Designing a minibinder against a bacterial ArsC family regulator

The target was a bacterial transcriptional regulator of the ArsC family, and the sequence used may represent one domain of it.

Target sequence: MKLYHYPKCSTCKQAIKFLRERGADAQLINIVEQTPSAQELEQMLAIYNGNIKKLFNTSGIQYRELAIKDRLPALSTQQAIELLVNNGMLIKRPFLLLGGNSQVKGAVGFKPEEWSELLV

Starting binder, 94 residues: NKKLKDKKDNAKYDLEQDFVFKVFDKLVEIDPEKKKEYEEQLDNAGIDDENPLPGVLKIAENSGEHAEEMIKYVIKEYYKFKEKIREEYKKLEQ

Backbone model:
Amino acid sequence: MKLYHYPKCSTCKQAIKFLRERGADAQLINIVEQTPSAQELEQMLAIYNGNIKKLFNTSGIQYRELAIKDRLPALSTQQAIELLVNNGMLIKRPFLLLGGNSQVKGAVGFKPEEWSELLV
Amino acid sequence: NKKLKDKKDNAKYDLEQDFVFKVFDKLVEIDPEKKKEYEEQLDNAGIDDENPLPGVLKIAENSGEHAEEMIKYVIKEYYKFKEKIREEYKKLEQ
């Protein structure tokens, strides 16, 4: 189980506490130092049925400063994934991946009820 | 229906961004010297896409002598944002 997080982010801290309280052993990865790979982003995109905007930190400073809202409709999925790979502050966090090769599960953003379902 | 849900969600994300940055821009307008501090607070708040209000209110509460004014502003803008969501959802359902 991997959790990509931003250490200063309060909801990421809540997600880490949530996992710890439930005995879930997650590899913690600072999303600014190491972004999810293109493959991991594609896995998350599939979980959200191809809705690429869900993977973006739409309320973040970088999302606004880079004008992603206006640019995104003209980008291919591959181009959008390249933006995310190259700037971890654009990626919606916390970013959780779990499961094996046969069943990848995950979520972006901390929602205790959804995350409880993921851990069952 | 899956397409409708995605359209609603994406419209909500755009309207949430508009709301969040109206508050941010107002904070910077009132106290430009704290722009960097407000940027950090915004990125550290982890604004929830289901309910953005608690995170935005916390930033307003942390604006020092401007907190009361900013809390009132946040509440006013939050109601406008909710109304814009209702209007946009109606358009998408037609």
């Amino acid at each position: 189980m991997k959790l990509y997080h931003y250490p200063k982010c309060s909801t990421c801290k809540q997600a880490i506490k949530f996992l710890r309280e439930r005995g879930a052993d997650a590899q913690l990865i600072n999303i600014v130092e190491q972004t999810p790979s293109a493959q991991e982003l594609e896995q998350m995109l599939a979980i959200y049925n191809g809705n690429i905007k869900k993977l973006f930190n739409t309320s973040g400073i970088q999302y606004r400063e880079l004008a992603i809202k206006d640019r995104l409709p003209a980008l291919s999925t591959q181009q959008a994934i390249e933006l995310l790979v190259n700037n971890g502050m654009l990626i919606k966090r916390p970013f959780l991946l779990l499961g094996g090769n046969s069943q990848v599960k995950g979520a972006v953003g901390f929602k205790p009820e959804e995350w409880s379902e993921l851990l069952v | 229906n899956k397409k409708l849900k995605d359209k609603k969600d994406n419209a909500k994300y755009d309207l949430e961004q508009d709301f969040v940055f109206k508050v941010f821009d107002k904070l910077v307008e009132i106290d430009p010297e704290k722009k960097k501090e407000y940027e950090e607070q915004l990125d550290n708040a982890g604004i929830d896409d289901e309910n953005p209000l608690p995170g935005v209110l916390k930033i307003a509460e942390n604006s020092g002598e401007h907190a009361e004014e900013m809390i009132k502003y946040v509440i006013k803008e939050y109601y406008k944002f909710k109304e814009k969501i209702r209007e946009e959802y109606k358009k998408l359902e037609q």

The target's site spanned helices and loops. It was rich in positive residues, including K53, K54, R64, K69, K92 and K111, and also offered hydrophobic I61 and polar S10, N49 and N51. The binder met it with its first two helices and the loop after the second. All structures and binding outcomes here were predicted by computer, and none was measured.

Each candidate was made from the current lead, the best design up to that point, and compared with it. Changes always refer to binder positions.

1. Carrying F to W at position 21, the binder was predicted to bind far worse than the starting design. In helix 1, F21 had rested against target S59, I61 and R64. Tryptophan kept the last two but traded S59 for G60, and binder D6 lost target N51. The larger ring may have shifted the helix.

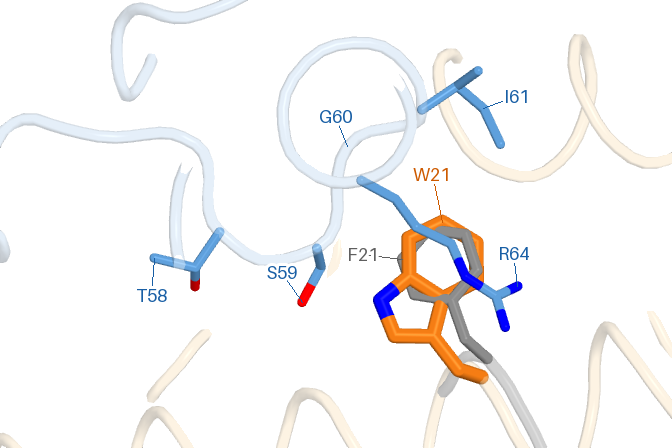
F to W at position 21 near target S59, G60, I61 and R64, with the old side chain gray, the new one orange and target residues blue. Only one of the repeated predictions is pictured each time, with dashes for its possible hydrogen bonds; the text counts only contacts that most of the models share.

2. On this prediction, D to E at position 14 would make binding much weaker. Both acids formed a salt bridge with target K53 and touched K69. Along helix 1, however, binder D6 and N10 lost target N51, and N10 also lost K53. One extra methylene probably preserved the charge pair at the expense of its neighbors.

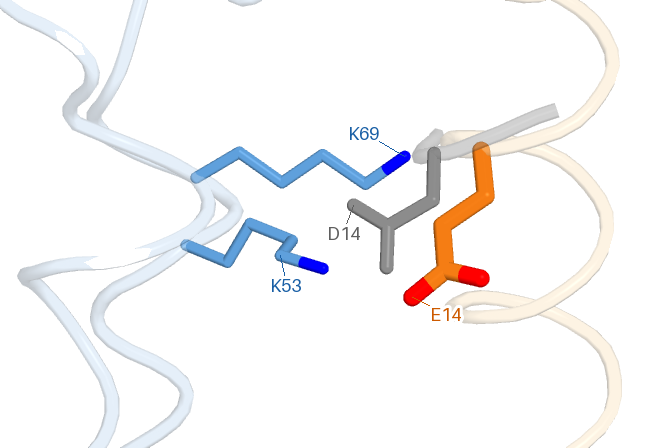
D to E at position 14, with target K53 and K69.

3. This candidate combined D to P at position 18, F to Y at 24, D to E at 25 and D to P at 48. Its complex was likely far looser than the current lead's. Y24 and E25 kept their target partners, I61 and R64, but salt bridges from binder 18 to target K69 and binder 49 to target K54 vanished. Proline inside helix 1 was a plausible culprit, though untested alone.

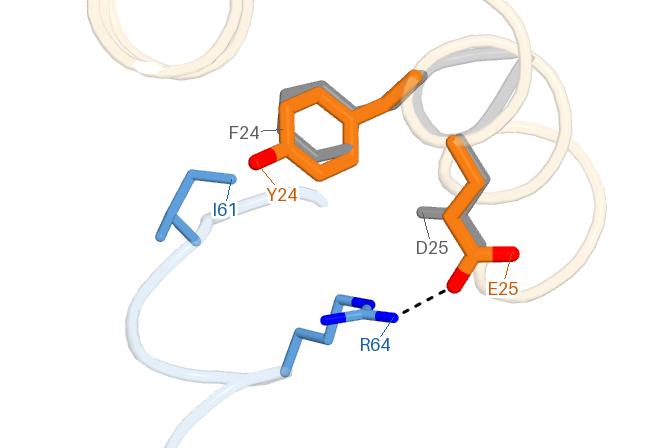
F to Y at position 24 and D to E at 25, with target I61 and R64.

4. The binder bearing D to N at position 6 was predicted to engage the target more tightly than the current lead. N6, early in helix 1, still touched target N51 and added a hydrogen bond to the backbone of target N49. An amide can donate such a bond where a carboxylate cannot, which probably explained the gain. This became the current lead.

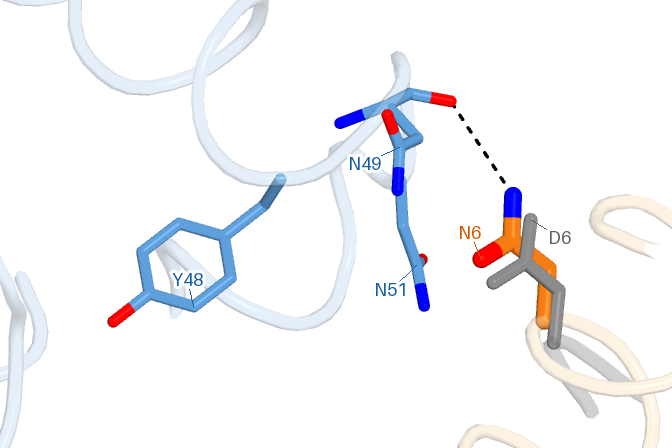
D to N at position 6, with target Y48, N49 and N51.

5. With E to L at position 39, predicted binding went down. Leucine in helix 2 kept contact with target I61 and removed a negative charge near target E65. Yet binder F24 and L42 both lost I61, suggesting that disturbed packing outweighed any relief from repulsion.

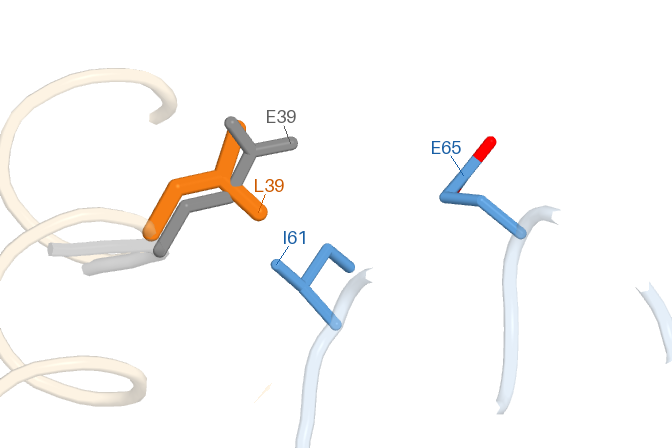
E to L at position 39, with target I61 and E65.

6. Carrying D to E at position 9, F to L at 24, D to S at 43 and A to K at 45, the binder was expected to bind far worse. Serine lost the hydrogen bond from D43 to the target I61 backbone, along with packing against I61 and M89. L24 only grazed I61, and K45 lost backbone hydrogen bonds to target S10 and T11. Any of these losses could have mattered.

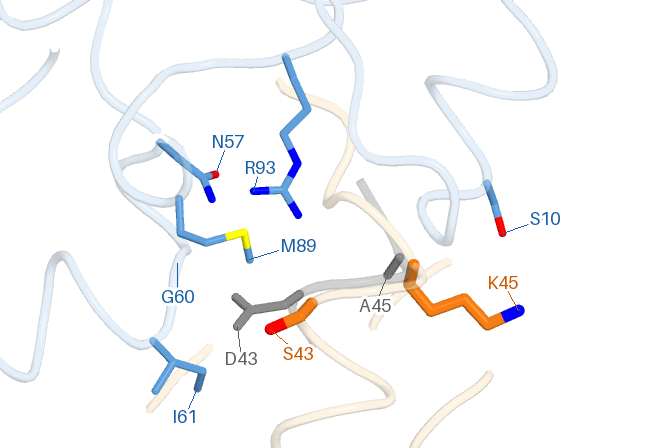
D to S at position 43 and A to K at 45, with target S10, I61, M89 and R93.

7. On this prediction, K to I at position 2 would leave binding about the same. Both side chains, at the start of helix 1, lay against target N49, so the charge seemed dispensable. The current lead stood.

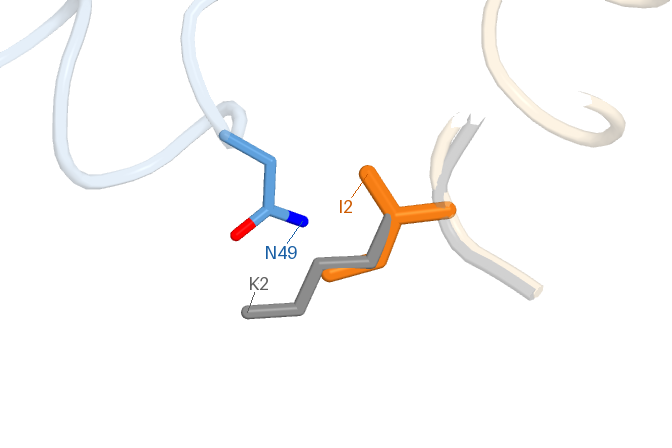
K to I at position 2, with target N49.

8. Here the changes were Q to M at position 17, E to L at 39, G to A at 46 and I to F at 47. The complex was likely much looser. M17 added contact with target R64, A46 added packing on target T11, and F47 kept the old contacts. But binder F24 and L42 lost target I61, as with L39 alone, and binder N6 lost its hydrogen bond.

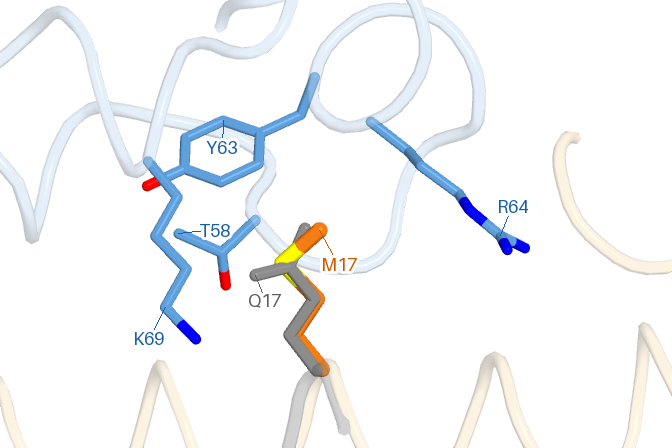
Q to M at position 17, with target Y63, R64 and K69.

9. The binder bearing K to L at position 2 was predicted to engage the target about as tightly as the current lead. Leucine also rested on target N49, further suggesting a tolerant position, and was not kept.

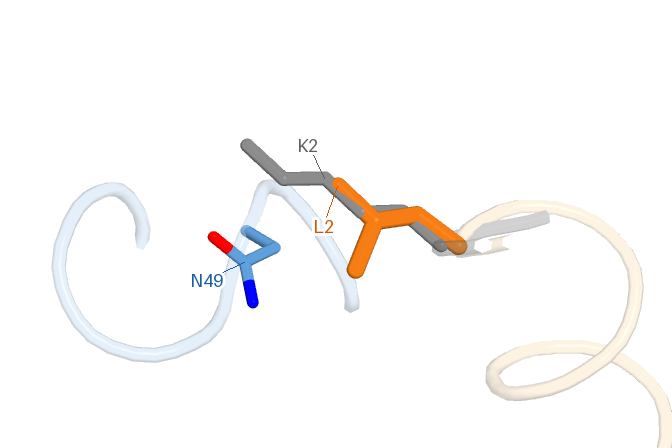
K to L at position 2, with target N49.

10. With F to Q at position 24, D to E at 25, N to S at 44 and D to T at 49, predicted binding fell sharply. Q24 traded packing on target I61 for a hydrogen bond to R64, while E25 lost its salt bridge there. S44 lost a hydrogen bond to target S10, and T49 gave up salt bridges to target K54 and K111. Losing charge pairs was probably costly on so positive a surface.

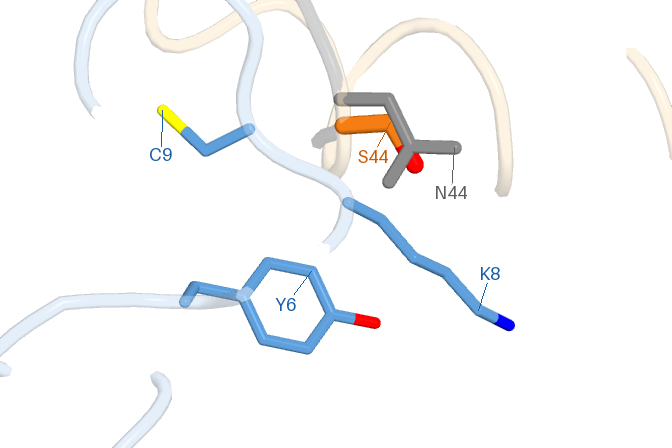
N to S at position 44, with target Y6, K8 and C9.

11. Carrying Q to E at position 17, the binder was expected to bind like the current lead. This helix 1 residue kept target Y63 and reached K69, but formed no salt bridge. The change was not kept.

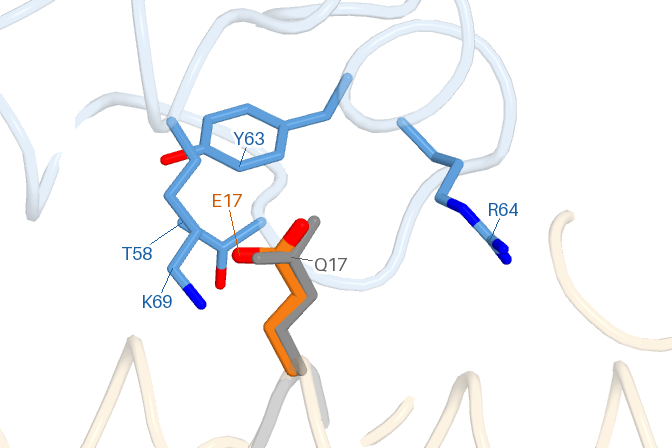
Q to E at position 17, with target Y63, R64 and K69.

12. On this prediction, F to Y at position 21, D to E at 25, L to E at 42 and D to R at 48 would make binding far weaker. The original residues had contacted target S59, I61, R64 and K111. No reliable bound arrangement emerged, so new contacts could not be read. A charge beside hydrophobic I61 and a charge reversal near K111 were possible causes.

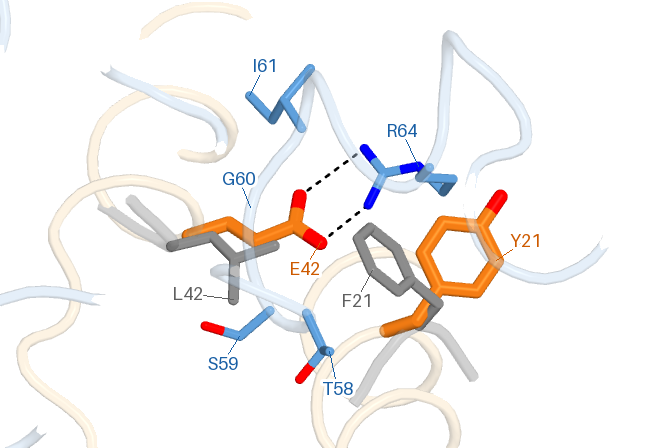
F to Y at position 21 and L to E at 42, with target S59, I61 and R64.

13. With K to I at position 2, I to L at 30, I to V at 47 and E to K at 61, the complex was likely no different in strength. I2 still touched target N49, and V47 in the loop kept target S59 and a backbone hydrogen bond to target K92. Binder positions 30 and 61 made no lasting target contact. None was carried forward.

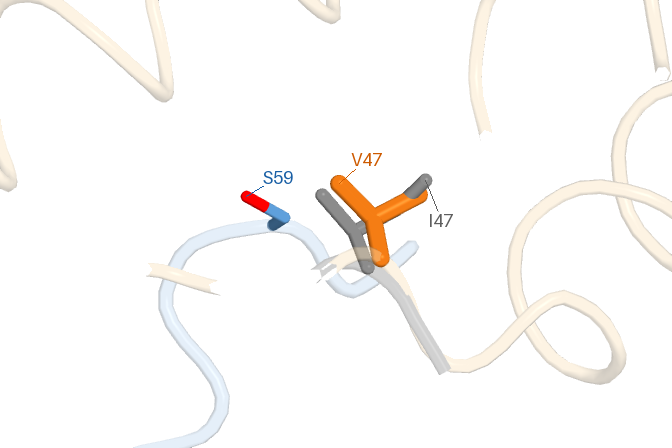
I to V at position 47, with target S59.

14. The binder bearing K to W at position 2, Y to W at 13, D to F at 43 and A to R at 45 was predicted to engage the target much less tightly. Both tryptophans kept the old contacts. F43 lost target M89 and the hydrogen bond to the target I61 backbone, and R45 lost target T11. Binder F21, F24 and N6 also lost contacts, perhaps because the added bulk displaced the binder.

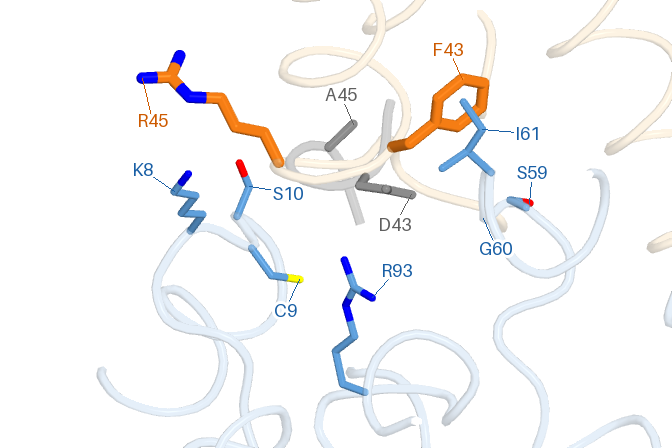
D to F at position 43 and A to R at 45, with target S10, G60, I61 and R93.

15. With D to I at position 9, D to N at 14, E to D at 39 and A to N at 45, predicted binding dropped steeply. N14 reduced the salt bridge with target K53 to a hydrogen bond, N45 lost target T11, and binder K2 and N6 came away from target N49 and N51. Contacts at binder positions 9 and 39 were unchanged. The lost charge pair may have contributed.

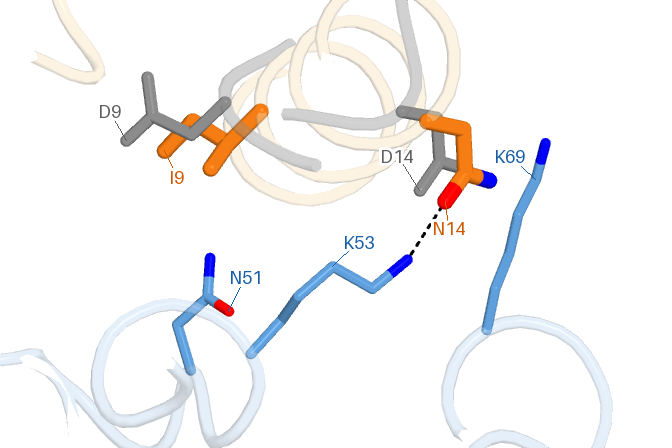
D to N at position 14 and D to I at 9, with target N51, K53 and K69.

16. Carrying K to I at position 2, Y to L at 13, E to N at 16 and V to M at 56, the binder was predicted to bind better. I2 kept target N49, L13 kept target K53 and K54, and N16 and M56 made no lasting target contact. Binder D9 gained a salt bridge with target K54, although binder K5 also approached that lysine. The smaller leucine may have made room, but it was never tested alone. All four changes passed into the current lead.

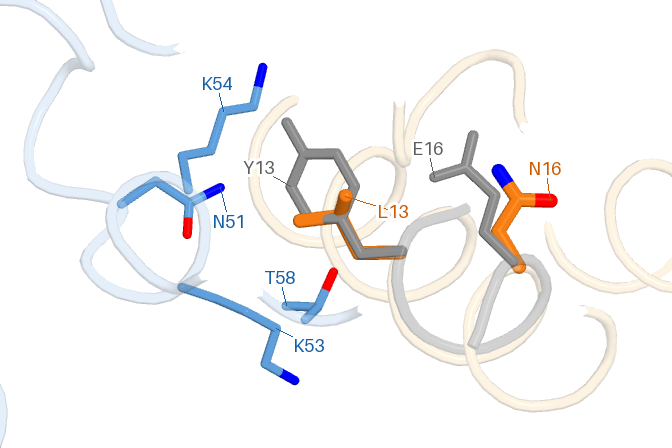
Y to L at position 13 and E to N at 16, with target N51, K53 and K54.

17. On this prediction, K to R at position 5 would leave binding essentially unchanged. Lysine in helix 1 had sat near the like charge of target K54, whereas arginine made no lasting contact. That repulsion was apparently minor, and the current lead stood.

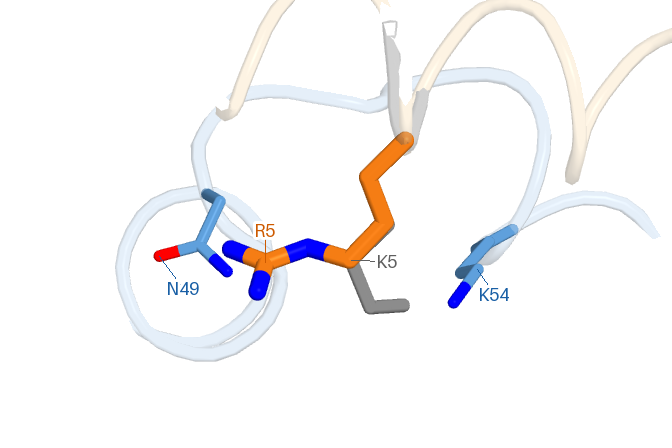
K to R at position 5, with target N49 and K54.

Candidate 16 was the best design overall, with a confidently modelled interface and better predicted binding than the start. It carried I2, N6, L13, N16 and M56.

Final binder: NIKLKNKKDNAKLDLNQDFVFKVFDKLVEIDPEKKKEYEEQLDNAGIDDENPLPGMLKIAENSGEHAEEMIKYVIKEYYKFKEKIREEYKKLEQ

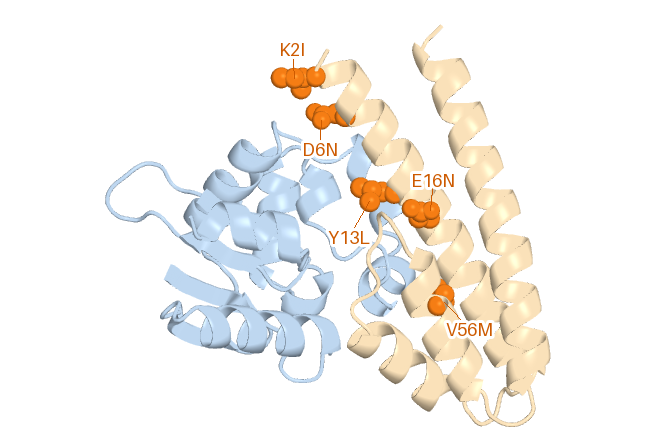
The whole final complex, with the target pale blue, the binder pale orange and side chains differing from the start as orange spheres.

The predictions favored a binder that met this target's positive residues with well-placed acids. Binder D9, D14, D18, D25, D49 and E50 paired with target K54, K53, K69, R64, K92 and K111. Length mattered at position 14, where aspartate was preferred to glutamate.

They also favored keeping binder F21, F24, E39 and L42 around target I61, with D43 hydrogen bonding to its backbone and N44 and A45 holding target S10. Along helix 1, asparagines at 6 and 10 suited target N49 and N51, and leucine at 13 fitted against target K53 and K54. Binder positions 2, 5, 17 and 47 tolerated some variation.

The clearest things to avoid were tryptophan at 21, glutamate at 14 and leucine at 39. Proline within helix 1 and replacements of D43 or A45 also accompanied weaker predicted binding, though only alongside other changes.